# Side-chain replacements in a nanobody against an archaeal HEAT repeat protein

The target was an archaeal HEAT repeat domain-containing protein: MTSERQERINEDLRSGERGRVVQALDSLNEMLRAREADDTSIPPLTVLLCDDDARIRREATWSVGKLAQNKAIDHAPLDRLIALLGDEDAEVRENAAWALGEGAGVGIGQEEAIERLNALLGDGSAQVRGMAVWALGRMAERMRLAHRSSIPLLEGLLDDKSLHVRKGAEWTLERIRALDPRT

The starting nanobody was: QVQLVESGGGLVQAGGSLRLSCAASERRFSRLDAGWFRQAPGKEREFVAAIRWFDGGTDYADSVKGRFTISRDNNKNTISLQMNSLKPEDTAVYYCAARDESSDSYGPEDFDHWGQGTQVTVSS

Modelled complex:
């Protein structure tokens, strides 16, 4: 049963008024940290994933990922999240990769994400590269969803200048190779 | 822009335990490498423990390995340091730290965000 607080938050998320939307995203984050929010915010968040303001896209993408992390989600806007892997804003790209990785933890994911995540393995941002590596590993580990095309790209990241990208590549390669993925 | 606040310091007798906590202002903290450093009077700030965001893996200074445990709670946006079997040489100001990008080393220069520090004093 959705709380009265979250019902009011969802109303504000739909308001079309920037001030109310921003405040509602902040309030939703408080509920997410307390594990009190359910997935009734997914429909209004899905609209906000396409907002013209990158700050709103960052918050909406984060909120979807938190719902997945909290295991409070049965369905996710996968096509929208996959599209956000190509967003102009690096933080939105990072959040989208993270949300897909958390989604895998609750069995939400699709093979179409792999090619877009592979493209992010060459991203200029180490944070984005690392998150894409992690998301691929999560999909392999939690959903047995992987593709051989990721292997040579991940092997190239074993020499990445960022330590967490190198360690993540090792972690993800281990999980993909253990699957004996079928292309 | 990430503000870090430590708590849990104090006076404890040798052999005792303390638990330090560090709360972060920004939710992005859960996606940063984070750790603990310490500084005794007249000494340089030294690495104690770190936790990686992507797999939760941990690293420890040799001097604390087996006695200290770092942990992270993403919902509370905190890290903690459980310190057991404390020795007088553990006496220091303990600092919470985080970094936007990983590196091969755990020097203070590798970390971007710092707390104010909390005093831990271990009496003999």
């Amino acid at each position: 049963m959705t709380s009265e607080r979250q019902e009011r938050i969802n109303e504000d998320l739909r308001s079309g008024e920037r001030g109310r939307v921003v405040q509602a995203l902040d309030s939703l984050n408080e509920m997410l940290r307390a594990r009190e929010a359910d997935d009734t915010s997914i429909p209004p968040l899905t609209v906000l994933l396409c907002d013209d303001d990158a700050r709103i896209r960052r918050e909406a993408t984060w909120s979807v990922g938190k719902l997945a992390q909290n295991k409070a989600i049965d369905h996710a806007p996968l096509d929208r999240l996959i599209a956000l892997l190509g967003d102009e804003d690096a933080e939105v790209r990072e959040n989208a990769a993270w949300a897909l990785g958390e989604g895998a933890g609750v069995g939400i994911g699709q093979e179409e994400a792999i090619e877009r995540l592979n493209a992010l393995l060459g991203d200029g941002s180490a944070q984005v590269r690392g998150m894409a590596v992690w998301a691929l590993g999560r999909m392999a580990e939690r959903m047995r969803l992987a593709h051989r095309s990721s292997i040579p790209l991940l092997e190239g990241l074993l020499d990445d200048k960022s330590l967490h990208v190198r360690k993540g590549a090792e972690w993800t390669l281990e999980r993909i190779r253990a699957l004996d993925p079928r292309t | 822009q990430v503000q870090l606040v430590e708590s849990g310091g104090g006076l404890v007798q040798a052999g005792g335990s303390l638990r330090l906590s560090c709360a972060a202002s920004e939710r992005r903290f859960s996606r940063l490498d984070a750790g603990w450093f310490r500084q005794a009077p007249g000494k340089e700030r030294e690495f104690v423990a770190a936790i990686r965001w992507f797999d939760g893996g941990t690293d420890y200074a040799d001097s604390v390995k087996g006695r200290f445990t770092i942990s992270r709670d993403n919902n509370k946006n905190t890290i903690s340091l459980q310190m057991n079997s404390l020795k007088p040489e553990d006496t220091a100001v303990y600092y919470c730290a985080a970094r936007d990008e990983s590196s091969d080393s755990y020097g203070p220069e590798d970390f971007d965000h710092w707390g104010q520090g909390t005093q831990v004093t271990v009496s003999s």

The site ran across the target's helices, where W62, W98, W134 and W171 lay among charged residues such as E59, E94 and K167. Numbering is sequential along each chain, with no antibody scheme applied. All structures were models, and computation rather than measurement decided whether a replacement strengthened, weakened or maintained binding. Each round was compared with the parent sequence, the best design up to that point.

## Round 1: R31Y

In the binder's CDR1, R31 formed a salt bridge with target E94, hydrogen-bonded to N95 and lay against W62, W98 and M131. Tyrosine was predicted to be deleterious. No reliable pose emerged, perhaps because a rigid, neutral ring could not reproduce arginine's charge pairing.

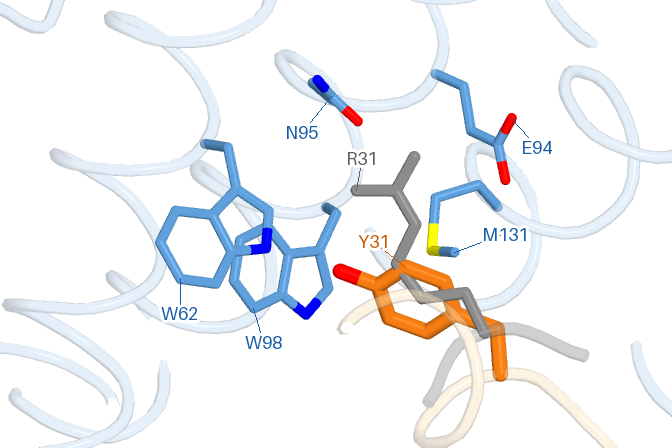
R31Y near W62, E94, N95, W98 and M131, with the old side chain gray, the new one orange and target residues blue. Here and below, any dashes link polar atoms that lie close in one sampled model; a bond that most other predictions lack is treated as absent in the text.

## Round 2: E101L

CDR3's E101 only grazed target A126, Q127 and S162. With leucine, the modelled interface improved, and the replacement was kept. L101 rested on target H164, suggesting that this patch preferred a nonpolar neighbor to a carboxylate. The pose also shifted, moving binder W53 from target M131 to W98.

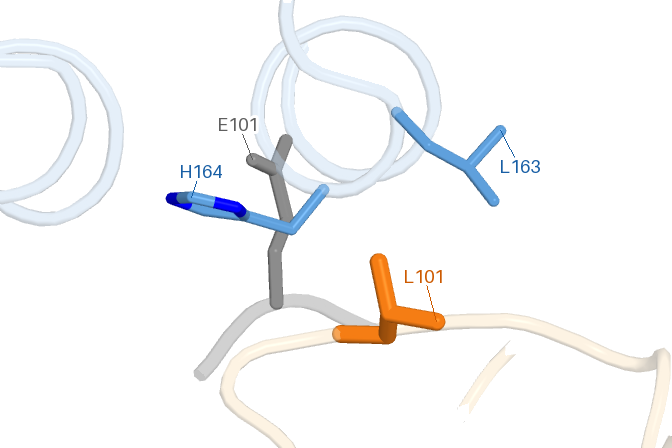
E101L beside target L163 and H164, with the old binder laid onto the new pose.

## Round 3: R31K

Binder R31 now engaged target E94, N95 and W98. Lysine scored below the parent sequence. It retained all three contacts and added M131, although binder S103 left target K167. The contacts offered no clear explanation, but conserving the charge was evidently not enough here.

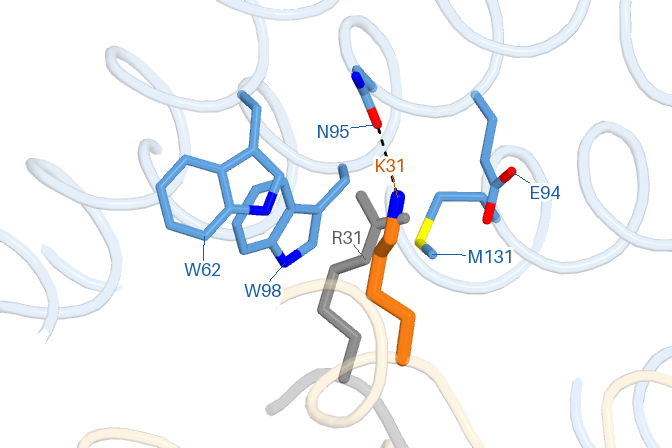
R31K among target W62, E94, N95, W98 and M131.

## Round 4: R27K+S30A+S102G

In CDR1, R27 paired with target E59 and E91 and leaned on W62, while S30 skimmed K66 and Q69. CDR3's S102 brushed K167 and G168. Computed binding went down. In a shifted pose, K27 kept E59 and W62 but lost E91, and neither A30 nor G102 made substantial contact. Blame could not be assigned to any one replacement.

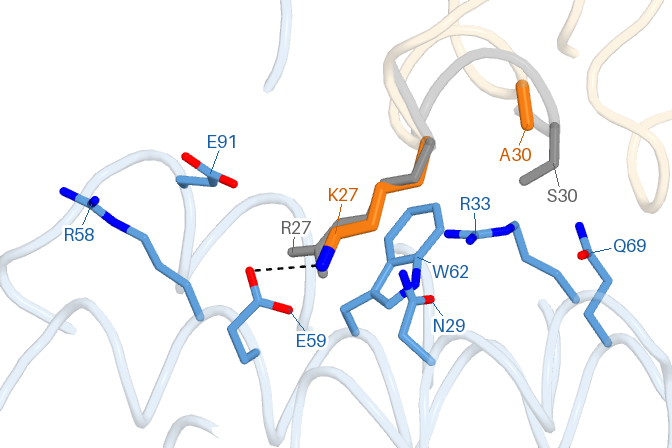
R27K and S30A with target E59, W62, Q69 and E91.

## Round 5: S102Y+D110E

Both CDR3 residues were peripheral, S102 near target K167 and G168, and D110 near L163. The pair gave a predicted gain and entered the parent sequence. Y102 lay against target W171, while E110 reached L163 and shared a backbone hydrogen bond with H164. Longer side chains plausibly closed gaps, though their contributions were not separated.

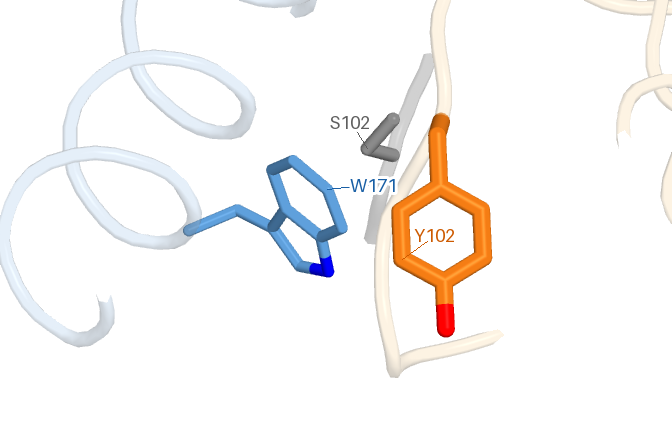
S102Y next to target W171.

## Round 6: R31G+F54K+D104A

R31 held target W62, E94, N95 and W98, CDR2's F54 covered W134, R138 and W171, and CDR3's D104 sat near the like-charged E174. The modelled interface deteriorated sharply, leaving no dependable pose. Stripping away the arginine and putting a positive charge near target R138 probably outweighed any relief of repulsion.

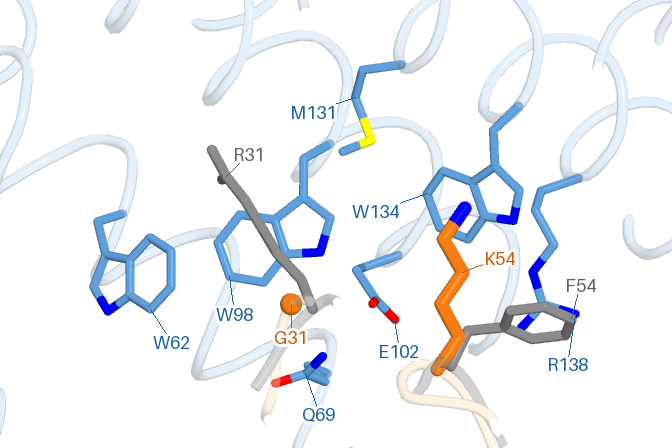
F54K and R31G near target W62, W98, W134 and R138, with the variant laid onto the earlier pose.

## Round 7: Y102W

Binder Y102 rested on target W171 alone. Tryptophan was predicted to be beneficial and was carried forward. It kept W171 and added W134 and G168. The broader ring probably buried more surface, with room provided by the target glycine's lack of a side chain.

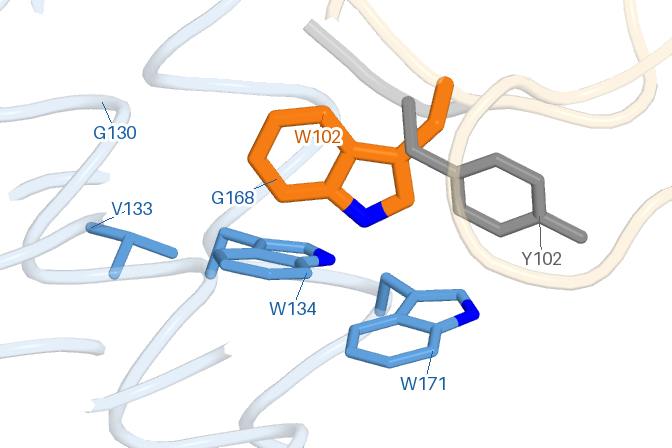
Y102W among target W134, G168 and W171.

## Round 8: R27H+F54L+W102Y

R27 engaged target E59 and W62, while F54 and W102 shared W134 and W171 and touched R138 and G168, respectively. This combination scored far below the parent sequence and could not be placed with confidence. It undid the previous gain, and the shorter, mostly neutral histidine and nonaromatic leucine may have cost more.

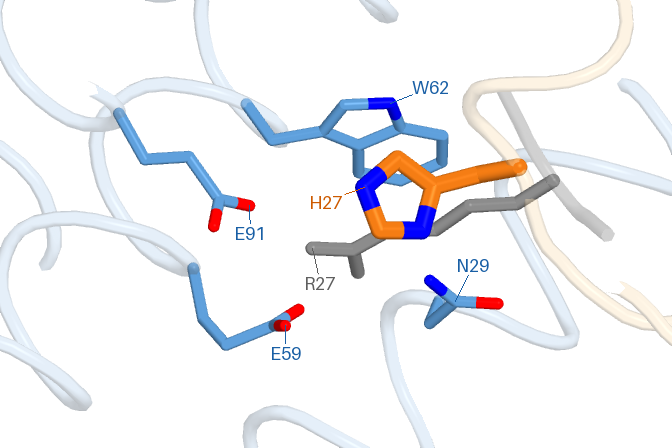
R27H near target N29, E59, W62 and E91.

## Round 9: R31K+D100Y

R31 contacted target W62, E94, N95, W98 and M131, and CDR3's D100 lay against H164. The pair was predicted to be neutral and was not adopted. K31 preserved arginine's contacts, while Y100 hydrogen-bonded to target E94, touched Q127 and made a backbone hydrogen bond with H164. Tyrosine may have offset the lysine penalty seen earlier, although the parent had since changed.

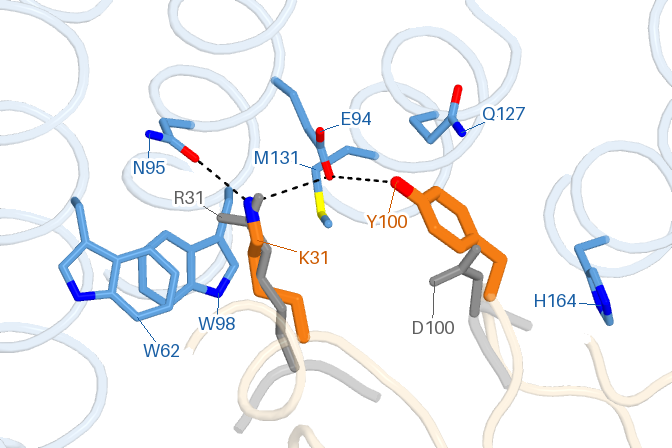
R31K and D100Y with target W62, E94, W98, Q127 and H164.

## Round 10: W102A

Binder W102 spanned target W134, G168 and W171. Alanine brought a large predicted loss. It retained only W171, while binder F54 lost target R138 and binder R31 lost W62. In this background, the large ring apparently helped seat the other loops too.

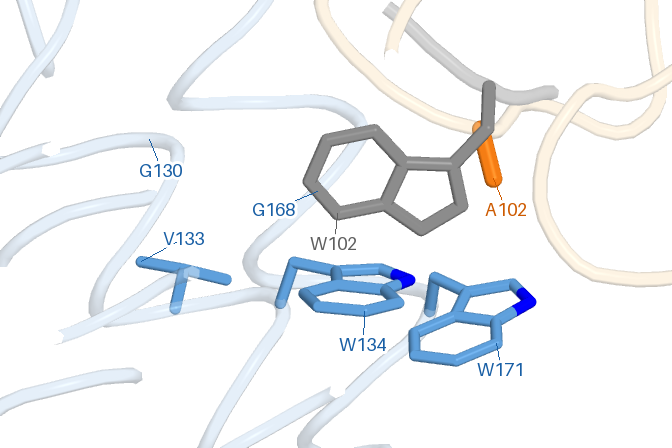
W102A beside target W134, G168 and W171.

## Round 11: R27K+F54E

R27 bridged to target E59 and lay on W62, and F54 sat against W134, R138 and W171. Computed binding fell steeply, and no credible pose was found. Glutamate could in principle pair with R138, but a carboxylate probably suited the two tryptophans poorly. K27 may also have contributed.

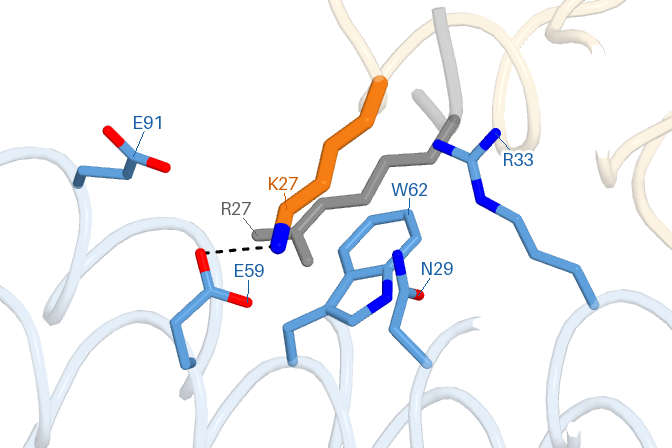
R27K near target E59, W62 and E91.

## Round 12: S30N+R31F+L101D

S30 hydrogen-bonded to target Q69, R31 occupied its site around E94, and L101 covered L163 and H164. The variant scored well below the parent sequence. As the pose moved, N30 lost Q69, F31 kept the packing without the polar bonds, and D101 traded its nonpolar contacts for a hydrogen bond to target S162. Any of these could have mattered.

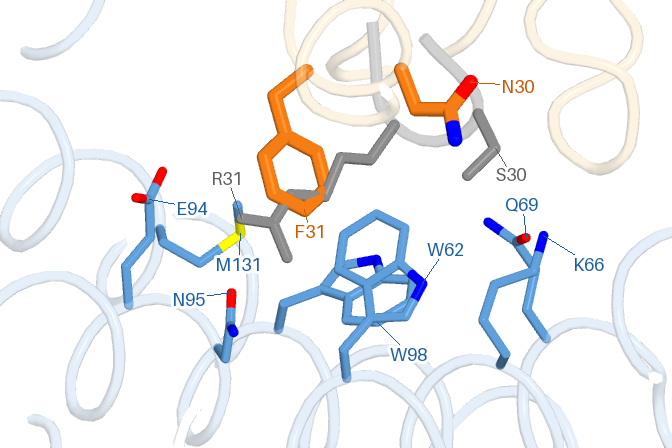
R31F and S30N with target W62, Q69, E94, N95 and W98.

## Round 13: R27N+W53I+F54W

R27 held target E59 and W62, CDR2's W53 lay against W98 and W134, and F54 met W134, R138 and W171. The set was predicted to be strongly deleterious, with no trustworthy pose. Removing a salt bridge while reshaping both CDR2 aromatics was presumably too disruptive.

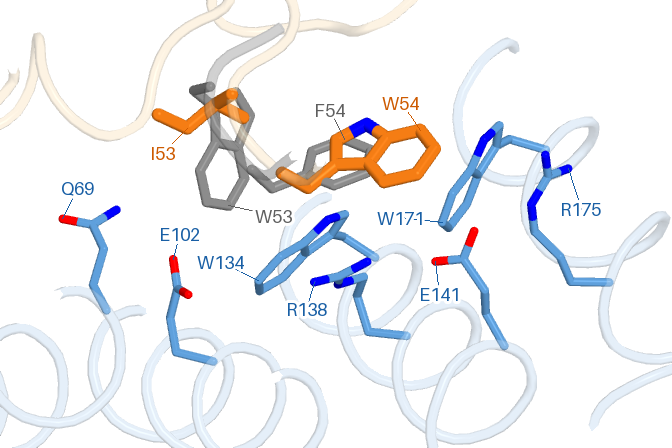
F54W and W53I near target W134, R138 and W171, with the variant laid onto the earlier pose.

## Round 14: S105N

CDR3's S105 made only glancing contact with target K167. Asparagine produced a large predicted loss. N105 had no persistent partner, binder F54 lost target R138, and binder E110 lost L163. The direct contacts did not explain so large an effect, and a change in loop shape was one possibility.

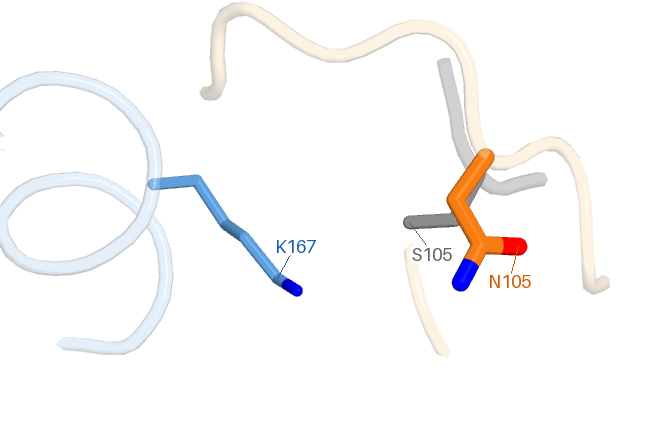
S105N near target K167.

## Round 15: S30V+D100A+W102T

S30 hydrogen-bonded to target Q69, D100 touched H164, and W102 spanned W134, G168 and W171. The modelled interface improved, and all three were kept. V30 packed against target W62 and Q69, retaining the backbone hydrogen bond, while A100 gained one with H164. T102 touched only W171. Gains at 30 and 100 may have compensated for the missing ring, or threonine may have served better than alanine.

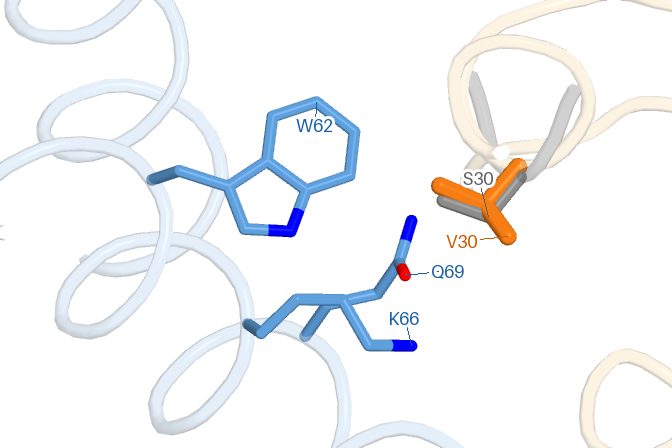
S30V with target W62, K66 and Q69.

## The resulting design

The best design overall carried S30V+D100A+E101L+S102T+D110E. It scored far above the starting nanobody, with a confidently modelled interface: QVQLVESGGGLVQAGGSLRLSCAASERRFVRLDAGWFRQAPGKEREFVAAIRWFDGGTDYADSVKGRFTISRDNNKNTISLQMNSLKPEDTAVYYCAARALTSDSYGPEEFDHWGQGTQVTVSS

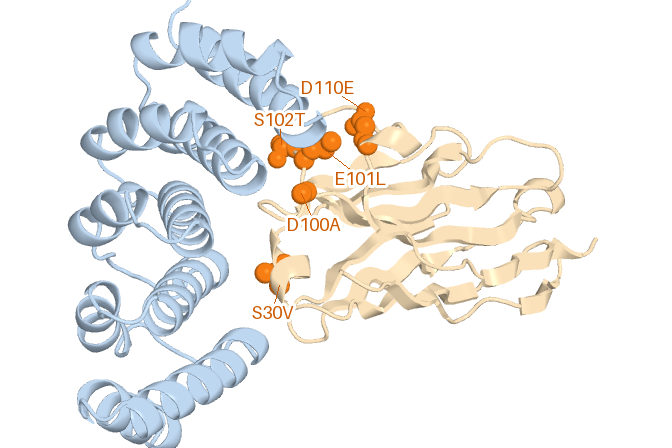
The final complex, with the target pale blue, the binder pale orange and side chains differing from the start as orange spheres.

## What the target wanted

The predictions favored arginine at binder position 31, pairing with target E94 and N95 amid W62, W98 and M131. Both lysine and tyrosine alone lowered computed binding. They also supported keeping R27 against target E59 and W62, and the aromatic W53 and F54 across W98, W134 and W171, although these three were replaced only in combinations.

In CDR3, the models preferred leucine to an acid at 101, against target L163 and H164. Glutamate at 110, which ended in a salt bridge with target K167, and the nonpolar V30 and A100 appeared useful but were never isolated. Position 102, facing target W171, depended on context: tryptophan was the best of the single comparisons, yet threonine worked alongside V30 and A100.

The predictions argued against removing the CDR1 arginines, putting a charge at 54, or introducing A102 or N105 on their own. Even a position with almost no target contact could matter greatly in these models.